The target was a Gfo/Idh/MocA-like oxidoreductase N-terminal domain-containing protein from Acidobacteriota, and the sequence modelled may represent only one domain of it. Proteins of this family typically use a nicotinamide cofactor to oxidise or reduce their substrates.

Target sequence: MTNAKFSDSNLSLVVFHLSFLVPRRSKRLPAMDKVRVGVVGVGALGYHHARVYAALPQAKLVGVADKVPGRAEQIALPLETVGYTDYRQLFGKVDAVSIATPTTLHGEIGEQFLDEGVHVLVEKPIADSLEEADRLIRAASRNRKILQVGHLERFNPAVRAVRTIVQRPRFIEAHRMGLFSPRSLDIDVILDLMIHDLDIISLLVPSQPSRIHAVGIPILSKRIDIANARIDFEDGCVANITASRVSMEKIRKLRMFHAQQYVSLDYSKQEVAVFGLKPSMEGNFPEIVSRRISPPRLEPIEQEIRAFLAAGCGTGPVECTGDEGKRALDLGLRILAQAKQAQALECKGVEGWRSGGAEGQNDK

The site lay on a strand-rich face of the target. Its strands supplied R170, F171, E173, R230, V238, N240, R255, F257, Y262, F275, S290 and R292, among others, and its loops supplied Q260, G276, L277, F285, P286 and I288. The surface was therefore largely aromatic and aliphatic, with several arginines and one prominent acid, E173, set around it.

The binder was a minibinder of 70 residues.

Starting binder sequence: SDDEEFEKAMRAMEKIMRELEDSDDDDDDEKLALLFEKFFGLLEKFELSPEHWEAIIDVADKIFDKLERR

Here is the predicted structure of the unmutated complex.
């Protein structure tokens, strides 16, 4: 009964008797064969998918594919798998696949694998348009296959802790600040960085947006490098979200007010701080009480892949559905459109970022 | 009016924030708790305008920073 069920003496008696009579359990493979898996697109992120698959006992990494000559073979060799230059060479060989190609290819490649009867984990954003997101969602539905979207922060243990604490937040603030990276110059910071926070906010606030206001500034690239968005939700929640890839510090924090509590989440440290008020029994001033929650550190990409494999086997839910990925994309695209309108007005010499929501044309 | 009430609350919170800037650590908890209480009271206001939220966000940032330095 220990952990909690046995005392030491009771456990000792049971364990002593059982260990004397029962052979030591050998490591067993799952009752079913390993899930055959592949990875399409093995740049930096796709490599991490392949690495995790190669290390998981419930998966067999059958191959990796990348159109860049030599790349798939280079990645495949140390992982003891096969490199392909054409992802179609994985058809008939895999039960599940991760797709970490450029976003413009997610719809086409994902649909083809779904139509081949293969479960798909597609990296964020789900697609480059809502139409392409729907293409993937429909393909998953018609083939009765799993589609999971790689919104990684859902698997952050601090995010999981916040989900058990925060109910109907009134105000959310998100900061995602990072250093300049040449690899991200072809995408706006909204779809590259902010979308992580948009996914988590959508998870915490099931209400629809009523107003969106956003600004964005290119600094070191032709794309937006720093952006701020404000979302007013129909239930009265307000979210203020800042993303930057031109910061001197890495900051990845989500801060919330709910039910007379302030909750702070540090994505990088995987920690949660809760601050509340309680009345002083002797004084006129309330007291601040605080606690910290430091769940065991986990590698979120490993947890994401474990969840994907569990969903494919029918032993767990899809932890980020195509519809949820589409919602994050929809918010990102609406914010991006607002930020581009504000940028165009500033280039014409119109002063001032307008305060207020993003709904309608009043923001101009 | 709601605007007058908002401005009065904001001025009260700004005064407390200035006092927190000037105080040592021993006195911070009482002032911070009062600031926190006033901030939640303001958030319970049902019909805050976009301009109100701009100011509230600035106060929220200062509160967050102060709490996290503890």
């Amino acid at each position: 009964m220990t952990n909690a069920k046995f005392s030491d003496s009771n456990l000792s008696l049971v364990v002593f008797h059982l260990s004397f009579l029962v052979p030591r359990r050998s490591k067993r493979l799952p009752a079913m064969d390993k899930v055959r898996v592949g990875v399409v697109g093995v740049g930096a992120l796709g490599y991490h998918h392949a690495r995790v698959y190669a290390a998981l006992p419930q998966a067999k990494l059958v191959g990796v594919a990348d159109k860049v000559p030599g790349r798939a073979e280079q990645i495949a060799l140390p992982l003891e798998t096969v490199g392909y230059t054409d992802y179609r060479q994985l058809f008939g060989k895999v039960d599940a696949v991760s797709i970490a190609t450029p976003t413009t290819l997610h719809g086409e490649i994902g649909e083809q694998f779904l139509d081949e009867g293969v479960h798909v984990l597609v990296e964020k954003p789900i697609a480059d348009s809502l139409e392409e997101a729907d293409r993937l969602i429909r393909a998953a539905s018609r083939n009765r296959k799993i589609l999971q979207v790689g919104h990684l922060e859902r698997f952050n243990p601090a995010v999981r802790a916040v989900r058990t604490i925060v109910q109907r937040p009134r105000f959310i603030e998100a900061h995602r600040m990072g250093l300049f990276s040449p690899r991200s110059l072809d995408i706006d910071v909204i779809l590259d960085l902010m979308i992580h926070d948009l996914d988590i906010i959508s998870l915490l606030v099931p209400s629809q947006p009523s107003r969106i206001h956003a600004v964005g500034i290119p600094i070191l690239s032709k794309r937006i490098d720093i952006a701020n968005a404000r979302i007013d939700f129909e239930d009265g929640c307000v979210a203020n979200i800042t993303a930057s890839r031109v910061s001197m510090e890495k900051i990845r924090k989500l801060r919330m007010f709910h039910a007379q509590q302030y909750v702070s989440l540090d994505y990088s440290k995987q920690e949660v701080a809760v601050f509340g008020l309680k009345p002083s029994m002797e004084g006129n001033f309330p007291e601040i009480v605080s606690r910290r929650i430091s769940p065991p550190r986990l590698e979120p990409i490993e947890q994401e892949i474990r969840a994907f494999l569990a969903a494919g086997c029918g032993t767990g839910p899809v932890e980020c559905t195509g519809d949820e990925g589409k919602r994050a994309l929809d918010l990102g695209l609406r914010i991006l459109a607002q930020a581009k309108q504000a940028q165009a007005l500033e280039c014409k010499g119109v002063e001032g970022w307008r305060s207020g929501g993003a709904e309608g044309q009043n923001d101009k | 009016s709601d605007d007058e009430e908002f401005e009065k609350a904001m001025r009260a919170m700004e005064k407390i924030m200035r006092e927190l800037e000037d105080s040592d650590d021993d006195d911070d908890d009482e002032k911070l708790a009062l600031l926190f209480e006033k901030f939640f009271g303001l958030l319970e206001k049902f019909e805050l305008s976009p301009e109100h939220w701009e100011a509230i966000i600035d106060v929220a940032d200062k509160i967050f920073d102060k709490l996290e330095r503890r």

Two of its helices met the target. On helix 2, L32 and A33 touched the target's I288, L34 touched F285, and F36 and F40 lay on the patch around F257. On helix 3, W53 reached the target's F171 and V238, F64 and L67 reached Y262, and E68 formed a salt bridge with K253 and R255. D61, by contrast, sat near the target's E173, a like charge. Each mutant below was built on the reference, meaning the best-ranked design at that point. The structures and the outcomes alike were computed by a structure prediction model, and none has been tested by experiment.

Mutant 1 carried F to Y at position 40, E to H at positions 51 and 54, and L to K at position 67. The likely effect of this set was that binding became far weaker, and the reference was kept. In the reference, the binder's F40 covered the target's F257, Q260 and Q261, while L67 covered Y262, F275 and I288. The model found no trustworthy placement for the mutant, so its contacts could not be compared. A charged lysine among such greasy neighbours may have contributed.

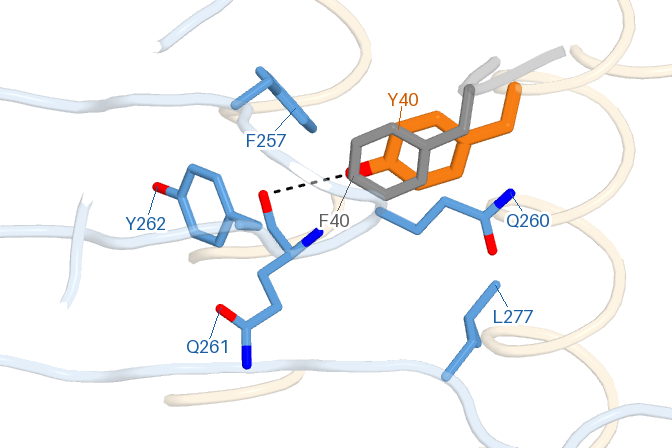
Close-up of F to Y at position 40, with the old side chain in gray, the new one in orange and target residues, including F257, Q260 and Q261, in blue. The close-ups each come from a single predicted structure, whose polar contacts are dashed; the discussion ignores those that don't recur across predictions.

Mutant 2 combined L to H at position 32, L to F at position 34, P to F at position 50 and E to Y at position 68. Effect on predicted affinity: detrimental, so the reference stood. H32 only grazed the target's I288, and F34 lost its predecessor's hold on F285. F50 still met R230, now with N240, but without the backbone hydrogen bond that P50 had made to R230. Y68 gave up the salt bridge with K253 and R255, its side chain instead bonding to the backbone of R291 and R292. The binder also shifted. Weaker hydrophobic contact from positions 32 and 34 is one plausible reason.

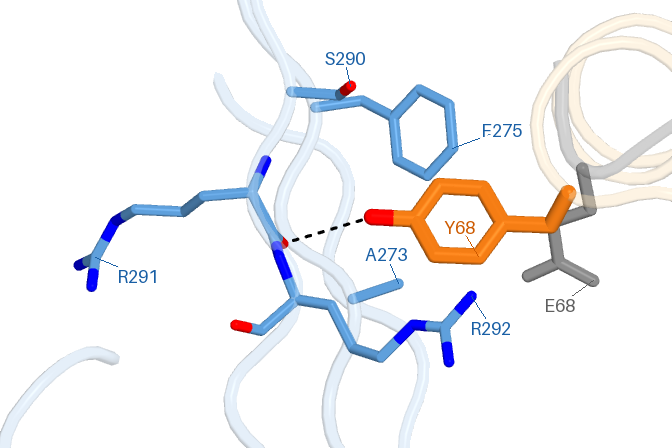
Close-up of E to Y at position 68, with the old binder laid onto the new pose and the target's F275, S290, R291 and R292 among the residues drawn.

Mutant 3 carried F to L at position 36, E to S at position 54, A to M at position 60 and E to Q at position 68. When these four were put into the binder, predicted affinity for the target rose greatly, and the mutant became the new reference. L36 exchanged the target's F257 and Y262 for I288 while keeping F275 and L277. S54 hydrogen-bonded to E173, where E54 had only brushed R230. M60 moved from F171 to F257, Y262 and F275, and Q68 replaced the old salt bridge with a hydrogen bond to S290. The pose shifted, and D61 no longer sat against E173. The longer, greasy methionine probably suited its aromatic neighbours, but the four mutations were never separated.

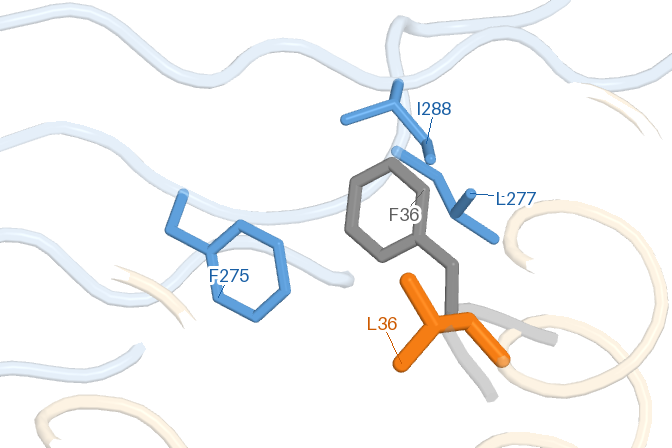
Close-up of F to L at position 36, with the old binder laid onto the new pose and the target's F275, L277 and I288 drawn.

Mutant 4 changed one residue, L to Y at position 67. This mutation vs. the reference: far stronger, by prediction. It was carried forward with the previous four. In the reference, L67 had touched only the target's F275; Y67 kept that contact and added I288 and S290. Since nothing else was altered, the predicted gain belongs to this mutation. A larger aromatic ring with a polar hydroxyl plausibly suited a spot where greasy residues border a serine.

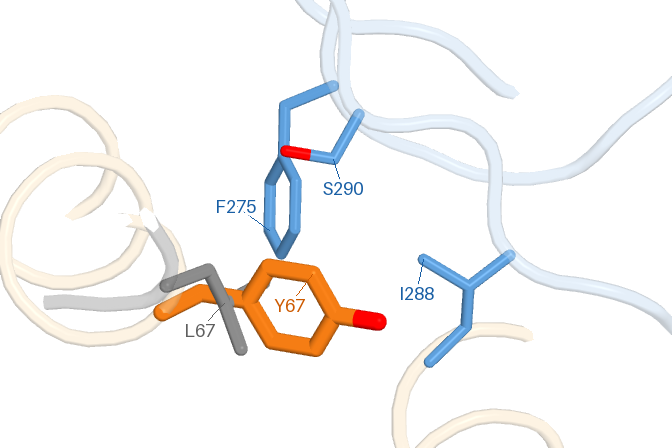
Close-up of L to Y at position 67, with the target's F275, I288 and S290 drawn.

Mutant 5 carried P to V at position 50. What it produced, where the target was concerned, was essentially unaltered predicted binding, and the reference was retained. V50 rested on the target's R230 and N240 just as P50 had. Elsewhere, S54 lost a hydrogen bond to N240 and I57 gained contact with M256. The like-for-like contacts of two small, nonpolar side chains fit the unchanged result.

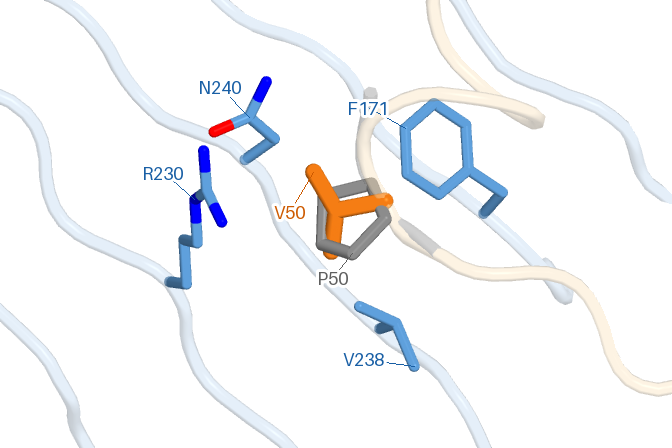
Close-up of P to V at position 50, with the target's R230 and N240 among the residues drawn.

Mutant 6 combined F to H at position 40, W to D at position 53, D to K at position 58 and M to L at position 60. The likely effect of the set was that binding became far weaker, and the reference did not change. H40 kept much of its predecessor's contact and hydrogen-bonded to the target's Y262. D53 gained a salt bridge with R230 but gave up the tryptophan's contact with R170 and F257. K58 lost the salt bridge D58 had made with R255, L60 no longer touched F257 or F275, and the pose moved. Exchanging a broad aromatic side chain for a small charged one at position 53 may have cost more than the new salt bridge returned.

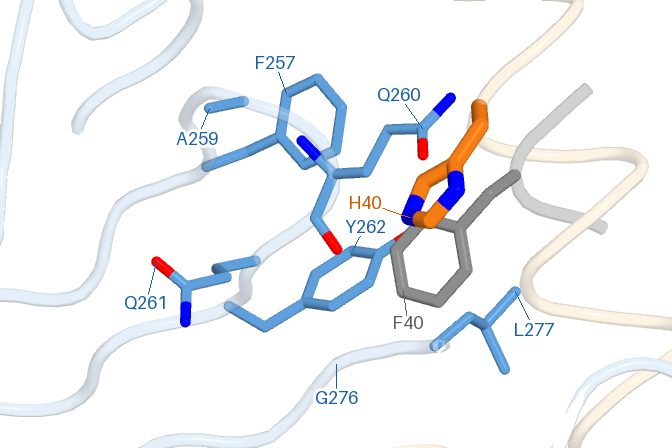
Close-up of F to H at position 40, with the target's F257, Q260, Y262 and L277 among the residues drawn.

Mutant 7 carried L to Q at position 43, D to P at position 58, F to N at position 64 and Q to M at position 68. Effect on predicted affinity: detrimental, and the reference remained in place. Q43 lost both its backbone hydrogen bond to the target's R170 and its contact with F257. P58 made no lasting contact, and N64 merely skimmed A273 and F275, which F64 had covered along with R292. M68 lost the bond to S290 but gained E271 and R292. The polar side chains at positions 43 and 64 were probably poor partners for phenylalanines.

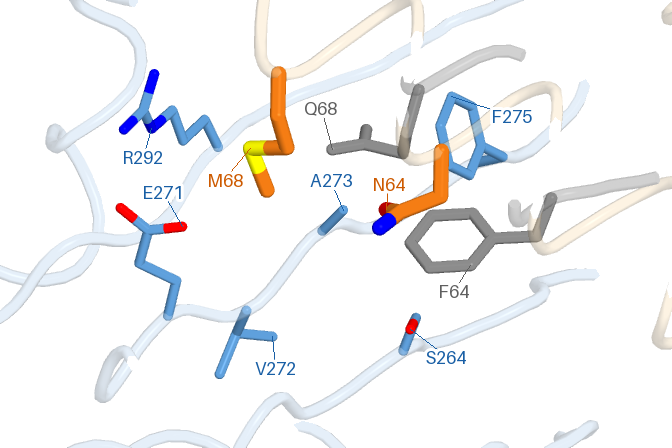
Close-up of F to N at position 64 and Q to M at position 68, with the old binder laid onto the new pose and the target's A273, F275 and R292 among the residues drawn.

Mutant 8 changed A to I at position 33. When this was put into the binder, predicted affinity for the target fell, and the reference was kept. I33 actually held the target's P286 and I288 and added L277. Meanwhile L34 lost P286 and S54 lost its bond to N240, although the latter loss had also accompanied the neutral change in mutant 5. The contacts do not settle the matter; crowding by the bulkier side chain is a possibility.

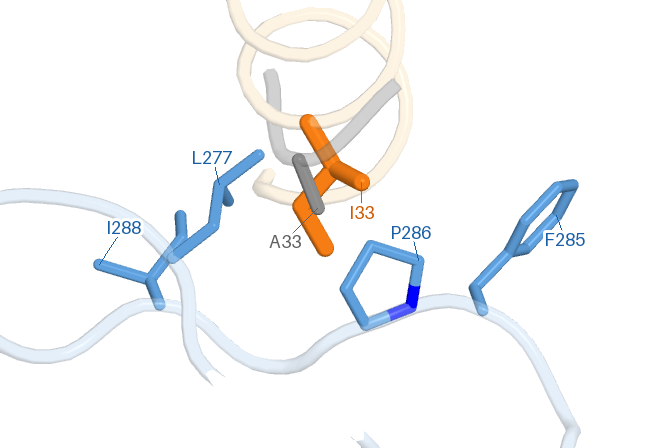
Close-up of A to I at position 33, with the target's L277, F285, P286 and I288 drawn.

Mutant 9 carried P to H at position 50, D to W at position 58, I to L at position 63 and Q to T at position 68. The set vs. the reference: weaker, by prediction, so the reference held. H50 stayed on the target's R230 and gained a hydrogen bond to D232, and L63 still touched F275. W58, however, found no stable partner, and T68 only brushed S290, to which Q68 had hydrogen-bonded. Loss of the negative charge that had paired with the target's R255 at position 58 may explain part of the decline.

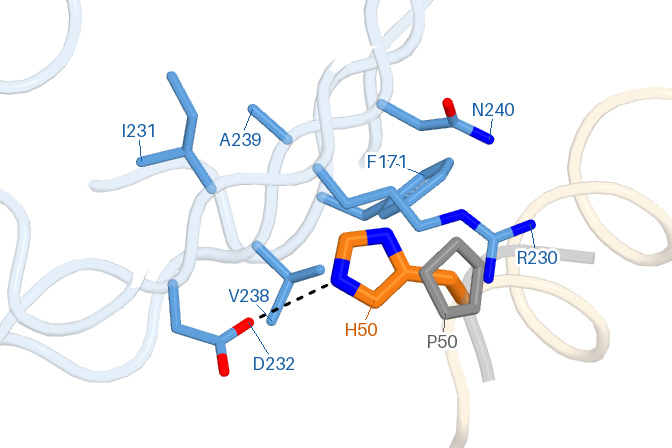
Close-up of P to H at position 50, with the target's R230, D232, V238 and N240 among the residues drawn.

Mutant 10 combined D to P at position 29, L to F at position 32, F to S at position 39 and Y to E at position 67. What the set produced, where the target was concerned, was much weaker predicted binding, and the reference survived. F32 improved its contact with the target's I288, but P29 lost that residue and S39 touched nothing firmly. E67 skimmed F275 and S290 and lost I288. A charged glutamate in place of an aromatic ring was probably ill suited to that greasy surface.

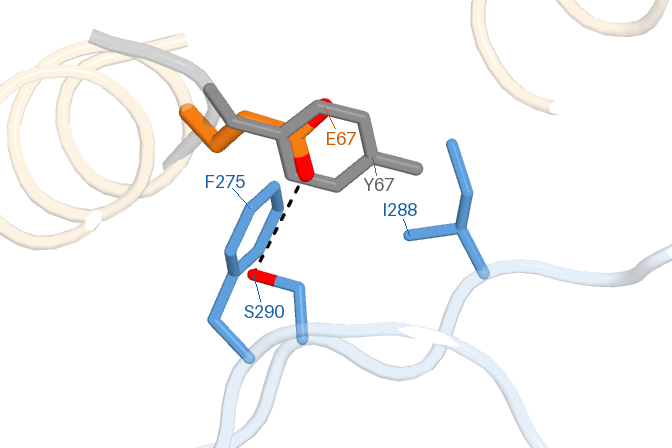
Close-up of Y to E at position 67, with the target's F275, I288 and S290 drawn.

Mutant 11 carried E to Q at position 44. The likely effect was that binding became neither stronger nor weaker, and the reference was left as it was. E44 had lain at the margin, scarcely meeting the target's R170; with Q44, the binder's backbone there hydrogen-bonded to R170. The side chain itself probably contributed little in either form.

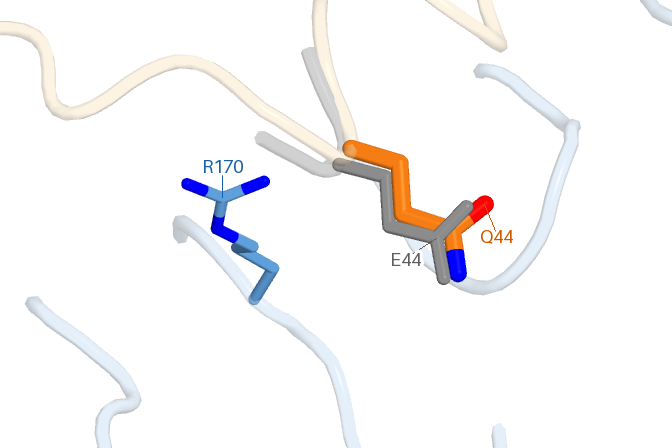
Close-up of E to Q at position 44, with the target's R170 drawn.

Mutant 12 combined E to D at position 30, L to A at position 36, E to L at position 37 and F to Y at position 64. Effect on predicted affinity: strongly detrimental, with the reference retained. In the reference, L36 covered the target's F275, L277 and I288, E37 lay on L277 and P286, and F64 met A273, F275 and R292. No reliable pose emerged for the mutant, so the failure cannot be traced to particular contacts. Alanine at position 36 may simply have been too small to fill its place.

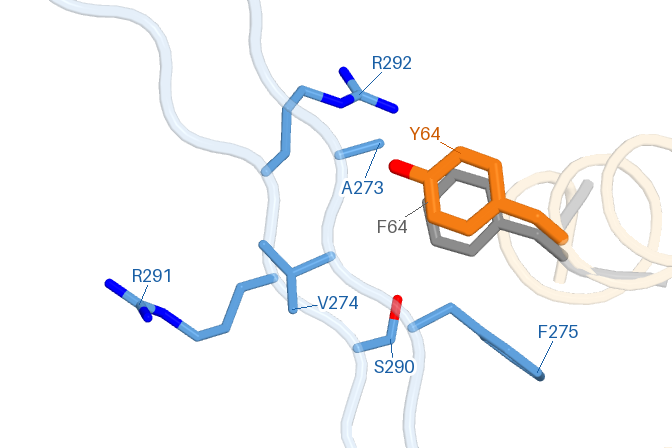
Close-up of F to Y at position 64, with the target's A273, F275 and R292 among the residues drawn.

Mutant 13 carried A to G at position 33, F to Y at position 39, F to G at position 40 and D to N at position 58. When these were put into the binder, predicted affinity for the target fell sharply, and the reference persisted. F40 had covered the target's F257, Q260, Q261, G276 and L277, and D58 had paired with R255. Again the model offered no dependable pose. Glycine, lacking a side chain, could not have replaced the phenylalanine's coverage, which may be part of the reason.

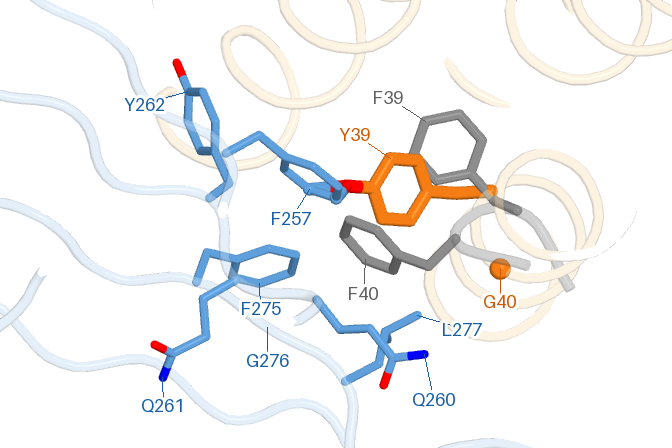
Close-up of F to Y at position 39 and F to G at position 40, with the target's F257, Q260, Q261 and L277 among the residues drawn.

Mutant 14 changed D to Q at position 29. This mutation vs. the reference: equivalent, by prediction, and the reference was not replaced. Q29 touched the target's I288 more lightly than D29 had, and S54 lost its bond to N240. Neither contact appeared to matter much to the computed result.

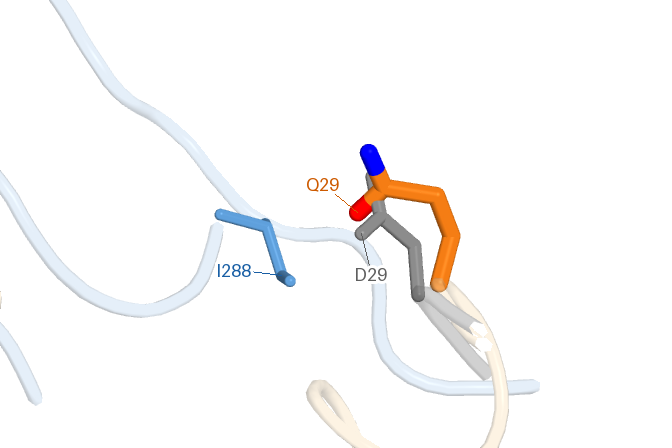
Close-up of D to Q at position 29, with the target's I288 drawn.

The best design overall was thus mutant 4, predicted to bind far more strongly than the starting binder. It differed from it by L36, S54, M60, Y67 and Q68.

Final binder sequence: SDDEEFEKAMRAMEKIMRELEDSDDDDDDEKLALLLEKFFGLLEKFELSPEHWSAIIDVMDKIFDKYQRR

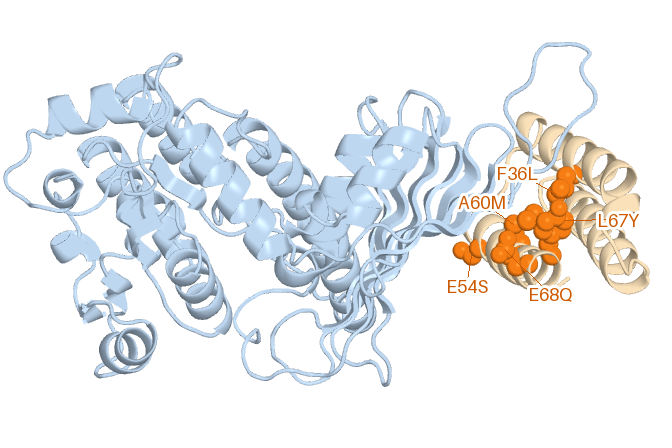
The whole final complex, with the target in pale blue, the binder in pale orange and the side chains that differ from the start as orange spheres.

Taken together, the predictions favored a binder that covers the target's greasy strands and loops with well-sized nonpolar side chains and places acids beside its arginines. Position 67 gave the clearest lesson: tyrosine was far better than leucine, while the sets containing lysine or glutamate there fared badly. Leucine at position 36 and methionine at position 60 belonged to the successful set, though their separate shares are unknown. The aromatic residues at positions 40, 53 and 64 appeared worth keeping, since every set that replaced them ranked lower, but none was tested alone. Position 33 favored small alanine over isoleucine. Aspartate at position 58 paired with the target's R255, and all four sets that replaced it did worse, again without isolating it; E51, D61 and D65 made similar pairings with R230, R255 and R292. Serine at position 54 and glutamine at position 68 supplied hydrogen bonds at the polar margins. Positions 29, 44 and 50 tolerated the single changes tried. The predictions advise against charge facing F275 and I288, and give reason for caution about polar or undersized replacements in the greasy centre and added bulk at position 33.